The surface that this nanobody covers is built mostly from β-strands, with a few loop residues among them. One stretch carries arginines and a lysine around a proline-glycine turn, while other strands present tyrosines, aliphatic side chains and a mixture of polar groups. This surface belongs to the target, the PH domain-containing protein DDB_G0287875 of Dictyostelium discoideum.

The target sequence is: SKGKSGWLLRKRPGRYDKLYSVSKADKYLRLYENEDTDNDPLYELSLENSIIELKQDLHLQLTLGNSERYIFTHESESEIVSWAQELQATMN

The starting nanobody sequence is: AVQLQASGGGFVQPGGSLRLSCAASGFTFSSYQMGWFRQAPGKEREFVSDSMSSGRDINYADSVKGRFTISRDNSKNTVYLQMNSLRAEDTATYYCARYEWRDDAFDIWGQGTQVTVSS

Computed backbone of the complex, before any changes:
């Protein structure tokens, strides 16, 4: 897999946080404060044994192997669909 | 049945400390954001703190920052609120709640535990 990078909106109560997101073949989704990925990511999410679901209203639900749950979306419908496809492909 | 049970309230002097606990059952606790709210007599319920499912993303109301600490133990299905440097204005019934992202709202509430700060 060539991976994917780009901004995602992470759902919080009453708001979304904008995080620069990077997926690579190592089966991690890394979430950064900005595009400077030389810095440590804020989050390093293992995709192993995770479940990816594109929900209604085009929210992407990622449930990790430890049951932790992360909700993402994007202003572009095609972009959030592309992210769902990329993450699912990475886990296969 | 989905249930949240808050405990740990009591009477304390100003400057004192209390630790509240909220035990969850009937759902996958580790998947949900949890929050603490409070309501004093004659006032509207107000947000105190919340914690994302991982325990790493935490918010506080300005009135409690630096004095209160939220934490969670997903292995025990429990969220906590450590309250230090308590003041008379912290007197309230404290409630824990589960966040439902689809509604952008807290959907399941505990019965509450009373905290009274008085000399």
């Amino acid at each position: 897999s060539k991976g994917k990078s780009g901004w995602l909106l992470r759902k919080r109560p009453g708001r979304y946080d904008k995080l620069y997101s990077v997926s690579k073949a190592d089966k991690y989704l890394r979430l950064y404060e900005n595009e400077d990925t030389d810095n440590d990511p804020l989050y390093e999410l293992s995709l192993e044994n995770s479940i990816i679901e594109l929900k209604q209203d085009l929210h992407l639900q990622l449930t990790l192997g430890n049951s932790e749950r992360y909700i993402f979306t994007h202003e572009s419908e095609s972009e959030i669909v592309s992210w769902a496809q990329e993450l699912q492909a990475t886990m296969n | 049945a989905v249930q949240l049970q808050a405990s740990g309230g009591g009477f304390v002097q100003p400057g004192g400390s209390l630790r509240l606990s909220c035990a969850a059952s009937g759902f996958t606790f580790s998947s949900y954001q949890m929050g603490w709210f409070r309501q004093a007599p004659g006032k509207e319920r107000e947000f105190v703190s919340d914690s994302m499912s991982s325990g790493r993303d935490i918010n506080y109301a300005d009135s409690v920052k630096g004095r209160f600490t939220i934490s969670r133990d997903n292995s025990k299905n429990t969220v906590y609120l450590q309250m230090n440097s308590l003041r008379a204005e912290d007197t309230a019934t404290y409630y824990c709640a589960r966040y439902e992202w689809r509604d952008d709202a807290f959907d399941i509430w505990g019965q509450g535990t009373q905290v009274t700060v008085s000399s």

Residues are numbered sequentially along each chain, without an antibody numbering scheme. All structures and binding outcomes here are computed rather than measured. Each mutant carries one swap and is compared with the baseline, meaning the best design so far, which at first is the starting nanobody.

The swap S31N, in CDR1, is predicted to destabilize the complex severely. In the baseline, binder S31 hydrogen-bonds to the backbone of target S67, rests against target R69 and bonds to that arginine through its own backbone. With asparagine, the nanobody has no reliably modelled position on the target, so its new contacts cannot be read. A serine this close to the target's main chain probably leaves little room for a larger amide. S31 stays.

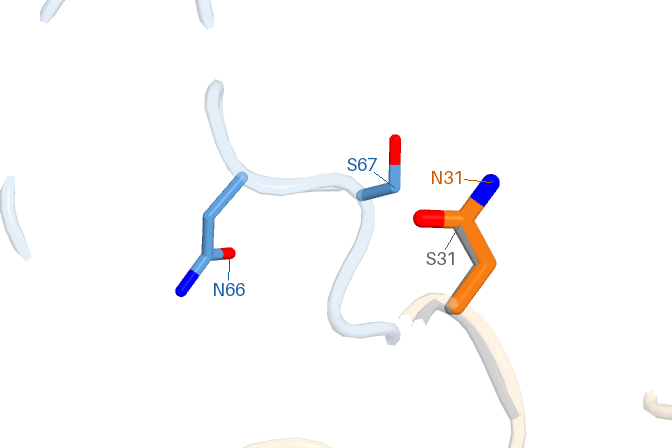
S31N near target N66 and S67, with the old binder overlaid on the new pose; in close-ups the old side chain is gray, the new one orange and target residues blue. Dashes in these pictures mark polar contacts in a single prediction; some don't hold up in repeat predictions, and the text doesn't count them.

In CDR2, D50E brings a large predicted loss of complex stability. Binder D50 only grazes target R12 and P13, and the glutamate mutant cannot be placed with confidence. Such light contact does not explain so large an effect, although the unchanged charge suggests that side-chain length matters here. The aspartate is retained.

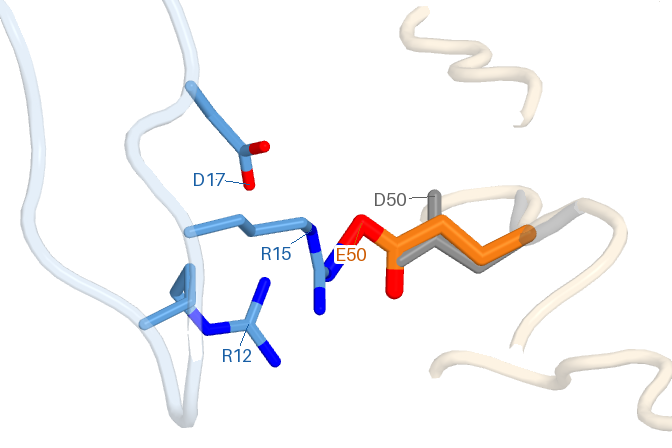
D50E with target R12, R15 and D17, the old binder superimposed on the new pose.

Further along CDR2, D57S is expected to destabilize the complex greatly. Binder D57 forms a salt bridge with target R10, and it both hydrogen-bonds to and lies against target Y43. The mutant yields no dependable binding geometry. Serine can still form hydrogen bonds, but it is shorter and neutral, so losing the pairing with arginine is a plausible cause. The baseline is unchanged.

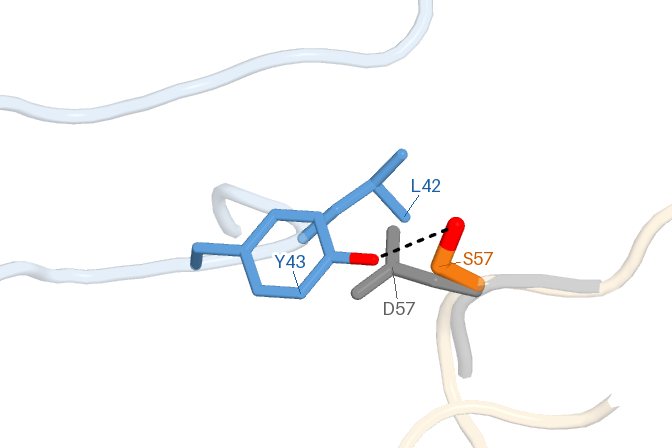
D57S with target L42 and Y43, the old binder overlaid on the new pose.

With D50S, the model predicts a far less stable complex. The light touch of binder D50 on target R12 and P13 again gives way to an uncertain placement, and the swap is dropped. Since both a longer acid and a small neutral residue fare badly, this position may need the size and charge of aspartate together.

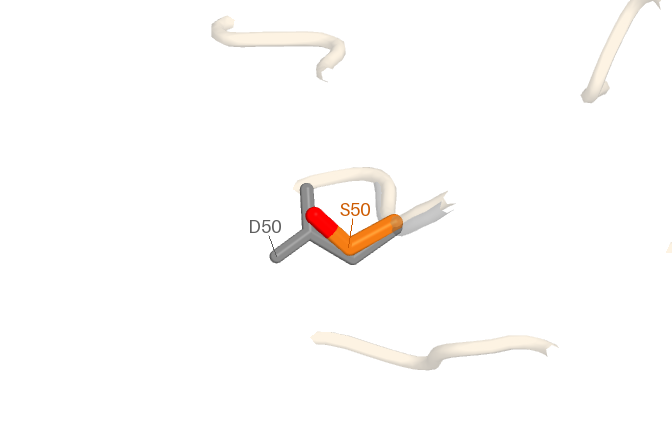
D50S, with the old binder superimposed on the new pose and no target residue near enough to draw.

The mutant D57E is predicted to destabilize the complex sharply. Glutamate could in principle pair with target R10 as the aspartate does, but no trustworthy pose emerges. Taken with D57S, this suggests that charge alone is insufficient: the carboxylate may have to sit at a particular distance from the backbone to meet target R10 and Y43. The binder keeps D57.

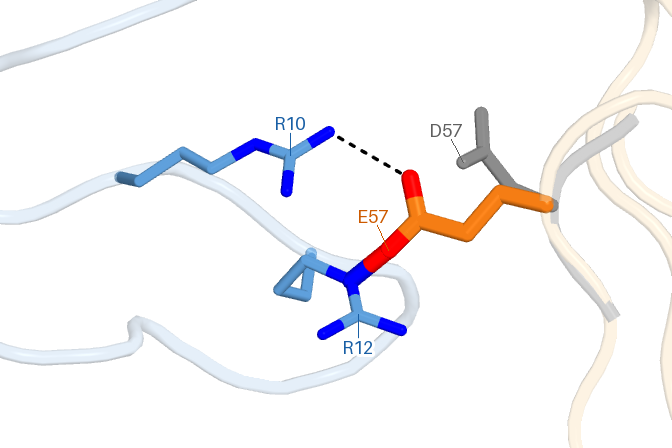
D57E with target R10 and R12, the old binder overlaid on the new pose.

The CDR2 swap N59D is predicted to stabilize the complex slightly. Binder N59 makes only glancing contact with target R12 and R15, whereas D59 forms a salt bridge with R15. Aspartate has nearly the shape of asparagine, so it probably adds attraction to these arginines without demanding more space. This mutant becomes the baseline.

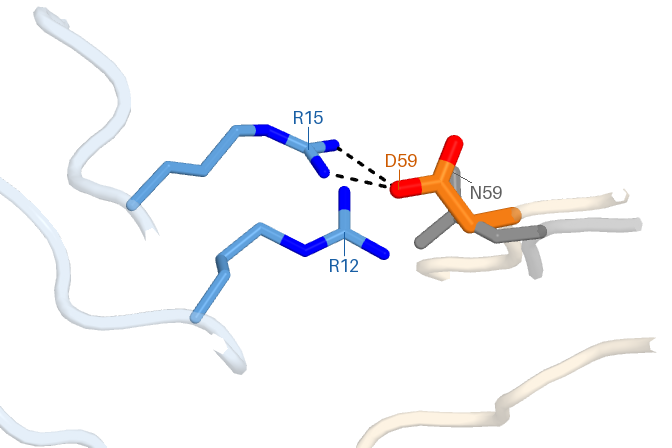
N59D beside target R12 and R15.

In CDR1, S30Y leaves the predicted stability of the complex about the same. The serine skims the target from N66 to R69, and the tyrosine settles against N66 and S67. Elsewhere, binder Y32 comes to rest on target R69, and binder S53 and S54 hydrogen-bond to target E68. However, binder D50 loses the salt bridge to target R12 that it has in this baseline, and binder F106 leaves target P13. Gains and losses appear to cancel, and the swap is not kept.

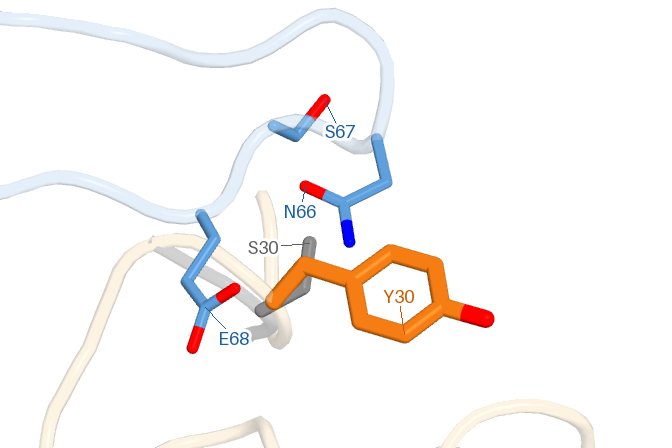
S30Y beside target N66, S67 and E68.

The swap S54Y, in CDR2, is predicted to be roughly neutral. Binder S54 hardly reaches target E68 and Y70, while the tyrosine lies against E68. Binder R56 also gains a salt bridge with that glutamate, but packing is lost between binder M52 and target R10, and between binder W101 and target K55. The added ring seems to trade some contacts for others, so S54 remains.

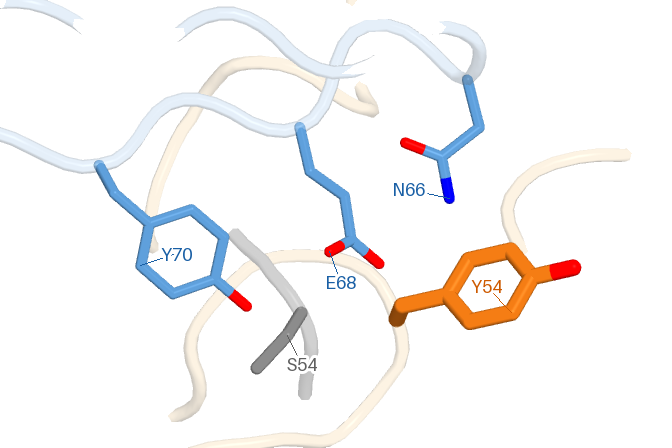
S54Y with target N66, E68 and Y70.

For S51V, also in CDR2, the prediction is a more stable complex. Neither serine nor valine has any persistent contact with the target, and the salt bridge from binder D50 to target R12 is lost, so the contacts do not explain the gain. One possibility is that valine, being hydrophobic and β-branched, supports the nanobody's own fold beneath the binding loop. S51V joins N59D in the baseline.

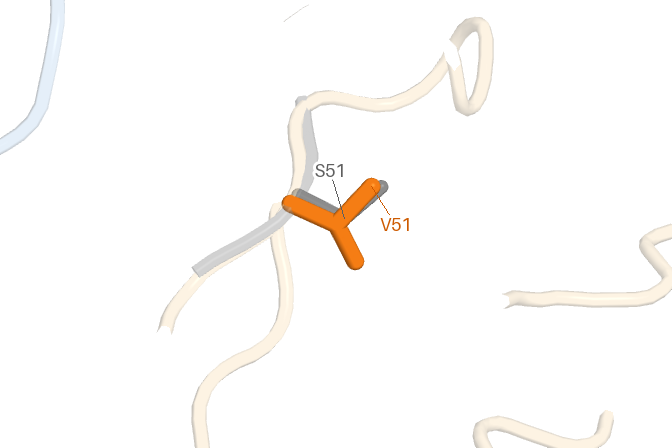
S51V, with no target residue close enough to be shown.

The CDR1 mutant T28W is predicted to destabilize the complex. Binder T28 brushes target S67, but the much larger tryptophan finds no lasting partner. Other contacts do appear: binder S30 meets target S67, and binder D50 and D57 form salt bridges with target R12. These gains do not account for the outcome, which may reflect the cost of accommodating a bulky ring in the loop. The threonine stays.

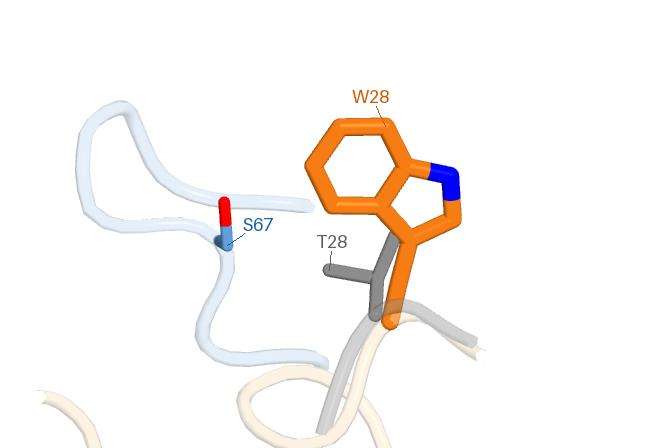
T28W near target S67.

In CDR3, D104W causes a large predicted destabilization. Binder D104 lies against target K11, forms a salt bridge with it and hydrogen-bonds to the backbone of target G14. The mutant has no convincing bound arrangement. Tryptophan can neither balance the lysine's charge nor accept hydrogen bonds as a carboxylate does, and its bulk may crowd the turn. The swap is discarded.

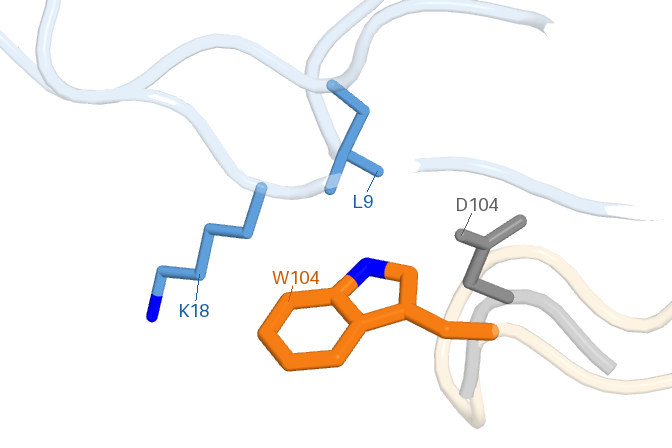
D104W with target L9 and K18, the old binder superimposed on the new pose.

In CDR2, M52D is predicted to stabilize the complex greatly. Binder M52 rests against target R10 and R12. Aspartate preserves that packing while adding a salt bridge with R10 and a hydrogen bond to target Y43, a residue that binder D57 now releases. In CDR1, S30 gains packing against target S67, S31 bonds to S67 backbone to backbone, and Q33 hydrogen-bonds to the backbone of target K11. The likely reason for the gain is that a carboxylate complements the flanking arginines, to which methionine offers only a nonpolar surface. M52D is carried forward with S51V and N59D.

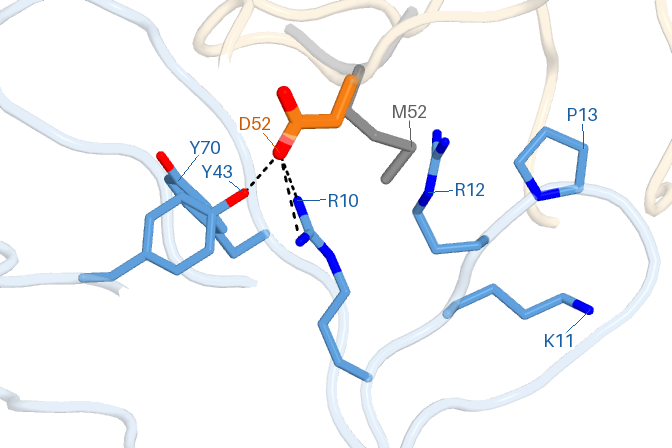
M52D among target R10, K11, R12, P13, Y43 and Y70.

The CDR1 swap Q33D makes little difference to predicted stability. Binder Q33 hydrogen-bonds to target R12 and to the backbone of target K11, and aspartate replaces these bonds with a salt bridge to R12. The backbone pairing of binder S31 with target S67 disappears, as does the salt bridge from binder D57 to target R10, although binder R102 is relieved of its closeness to the like-charged target K55. The new charge apparently only repays what is given up, and the baseline keeps Q33.

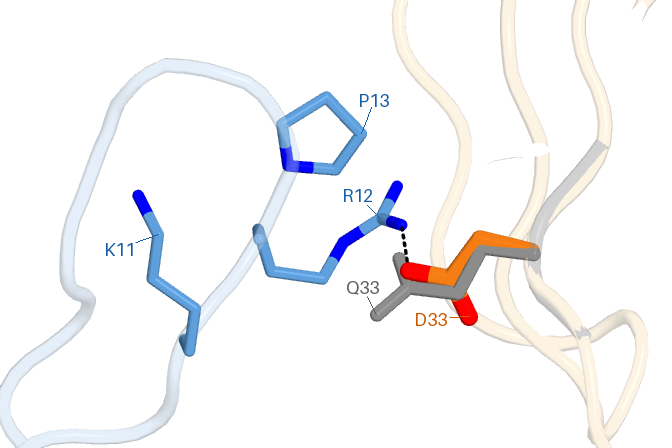
Q33D beside target K11, R12 and P13.

With W101L, in CDR3, the complex is expected to lose stability. Binder W101 lies across target K55, H59 and I71 and hydrogen-bonds to target Q61. Leucine still meets H59 and I71 and reaches target K11, but it gives up K55 and has no donor for Q61. Contacts also shift elsewhere. Binder S30 bonds to the backbone of target N66, and binder R102 leans on target K55. Binder S31 gains a backbone hydrogen bond to target R69 but loses its packing there and its backbone pairing with target S67, while binder D57 loses its salt bridge to target R10. The broad indole, with its ring NH, probably suits this partly polar patch better than leucine does. W101 is retained.

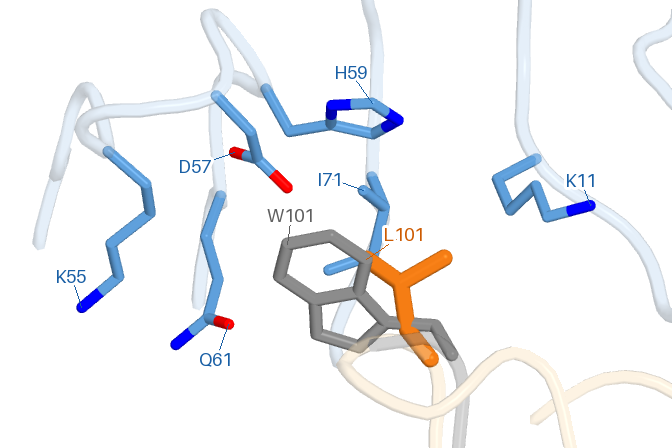
W101L with the target's K11, K55, D57, H59, Q61 and I71.

The best design of the series combines S51V, M52D and N59D. It is predicted to form a far more stable complex than the starting nanobody, and its interface is modelled with confidence.

Its sequence is: AVQLQASGGGFVQPGGSLRLSCAASGFTFSSYQMGWFRQAPGKEREFVSDVDSSGRDIDYADSVKGRFTISRDNSKNTVYLQMNSLRAEDTATYYCARYEWRDDAFDIWGQGTQVTVSS

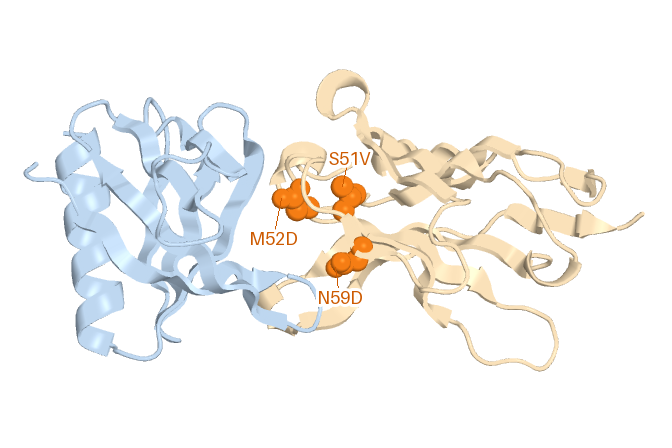
The whole final complex, with the target pale blue, the binder pale orange and the side chains that differ from the start shown as orange spheres.

Against this target, the predictions favor short acidic side chains in CDR2, facing the arginines. Binder D52 pairs with target R10 and bonds to target Y43, D59 pairs with target R12 and R15, D57 with target R10, R12 and R15, and D50 with target R12. In CDR3, binder D104 extends this pattern to target K11 and the backbone of G14. Around these charges, the favored binder has a small serine at 31 against the backbone of target S67, a tryptophan at 101 over target K55, H59, Q61 and I71, and a valine at 51, whose benefit seems indirect. Binder Y99 and F106 cover target P13, although no swap tests them.

The predictions argue against lengthening or neutralizing the aspartates at binder positions 50 and 57, and against asparagine at 31, leucine at 101 and tryptophan at 28 or 104. Tyrosine at 30 or 54 and a further acid at 33 offer no clear advantage. What the predictions favor most is aspartate placed within reach of the target's basic side chains, with the close fit of binder S31 and the broad ring of binder W101 preserved.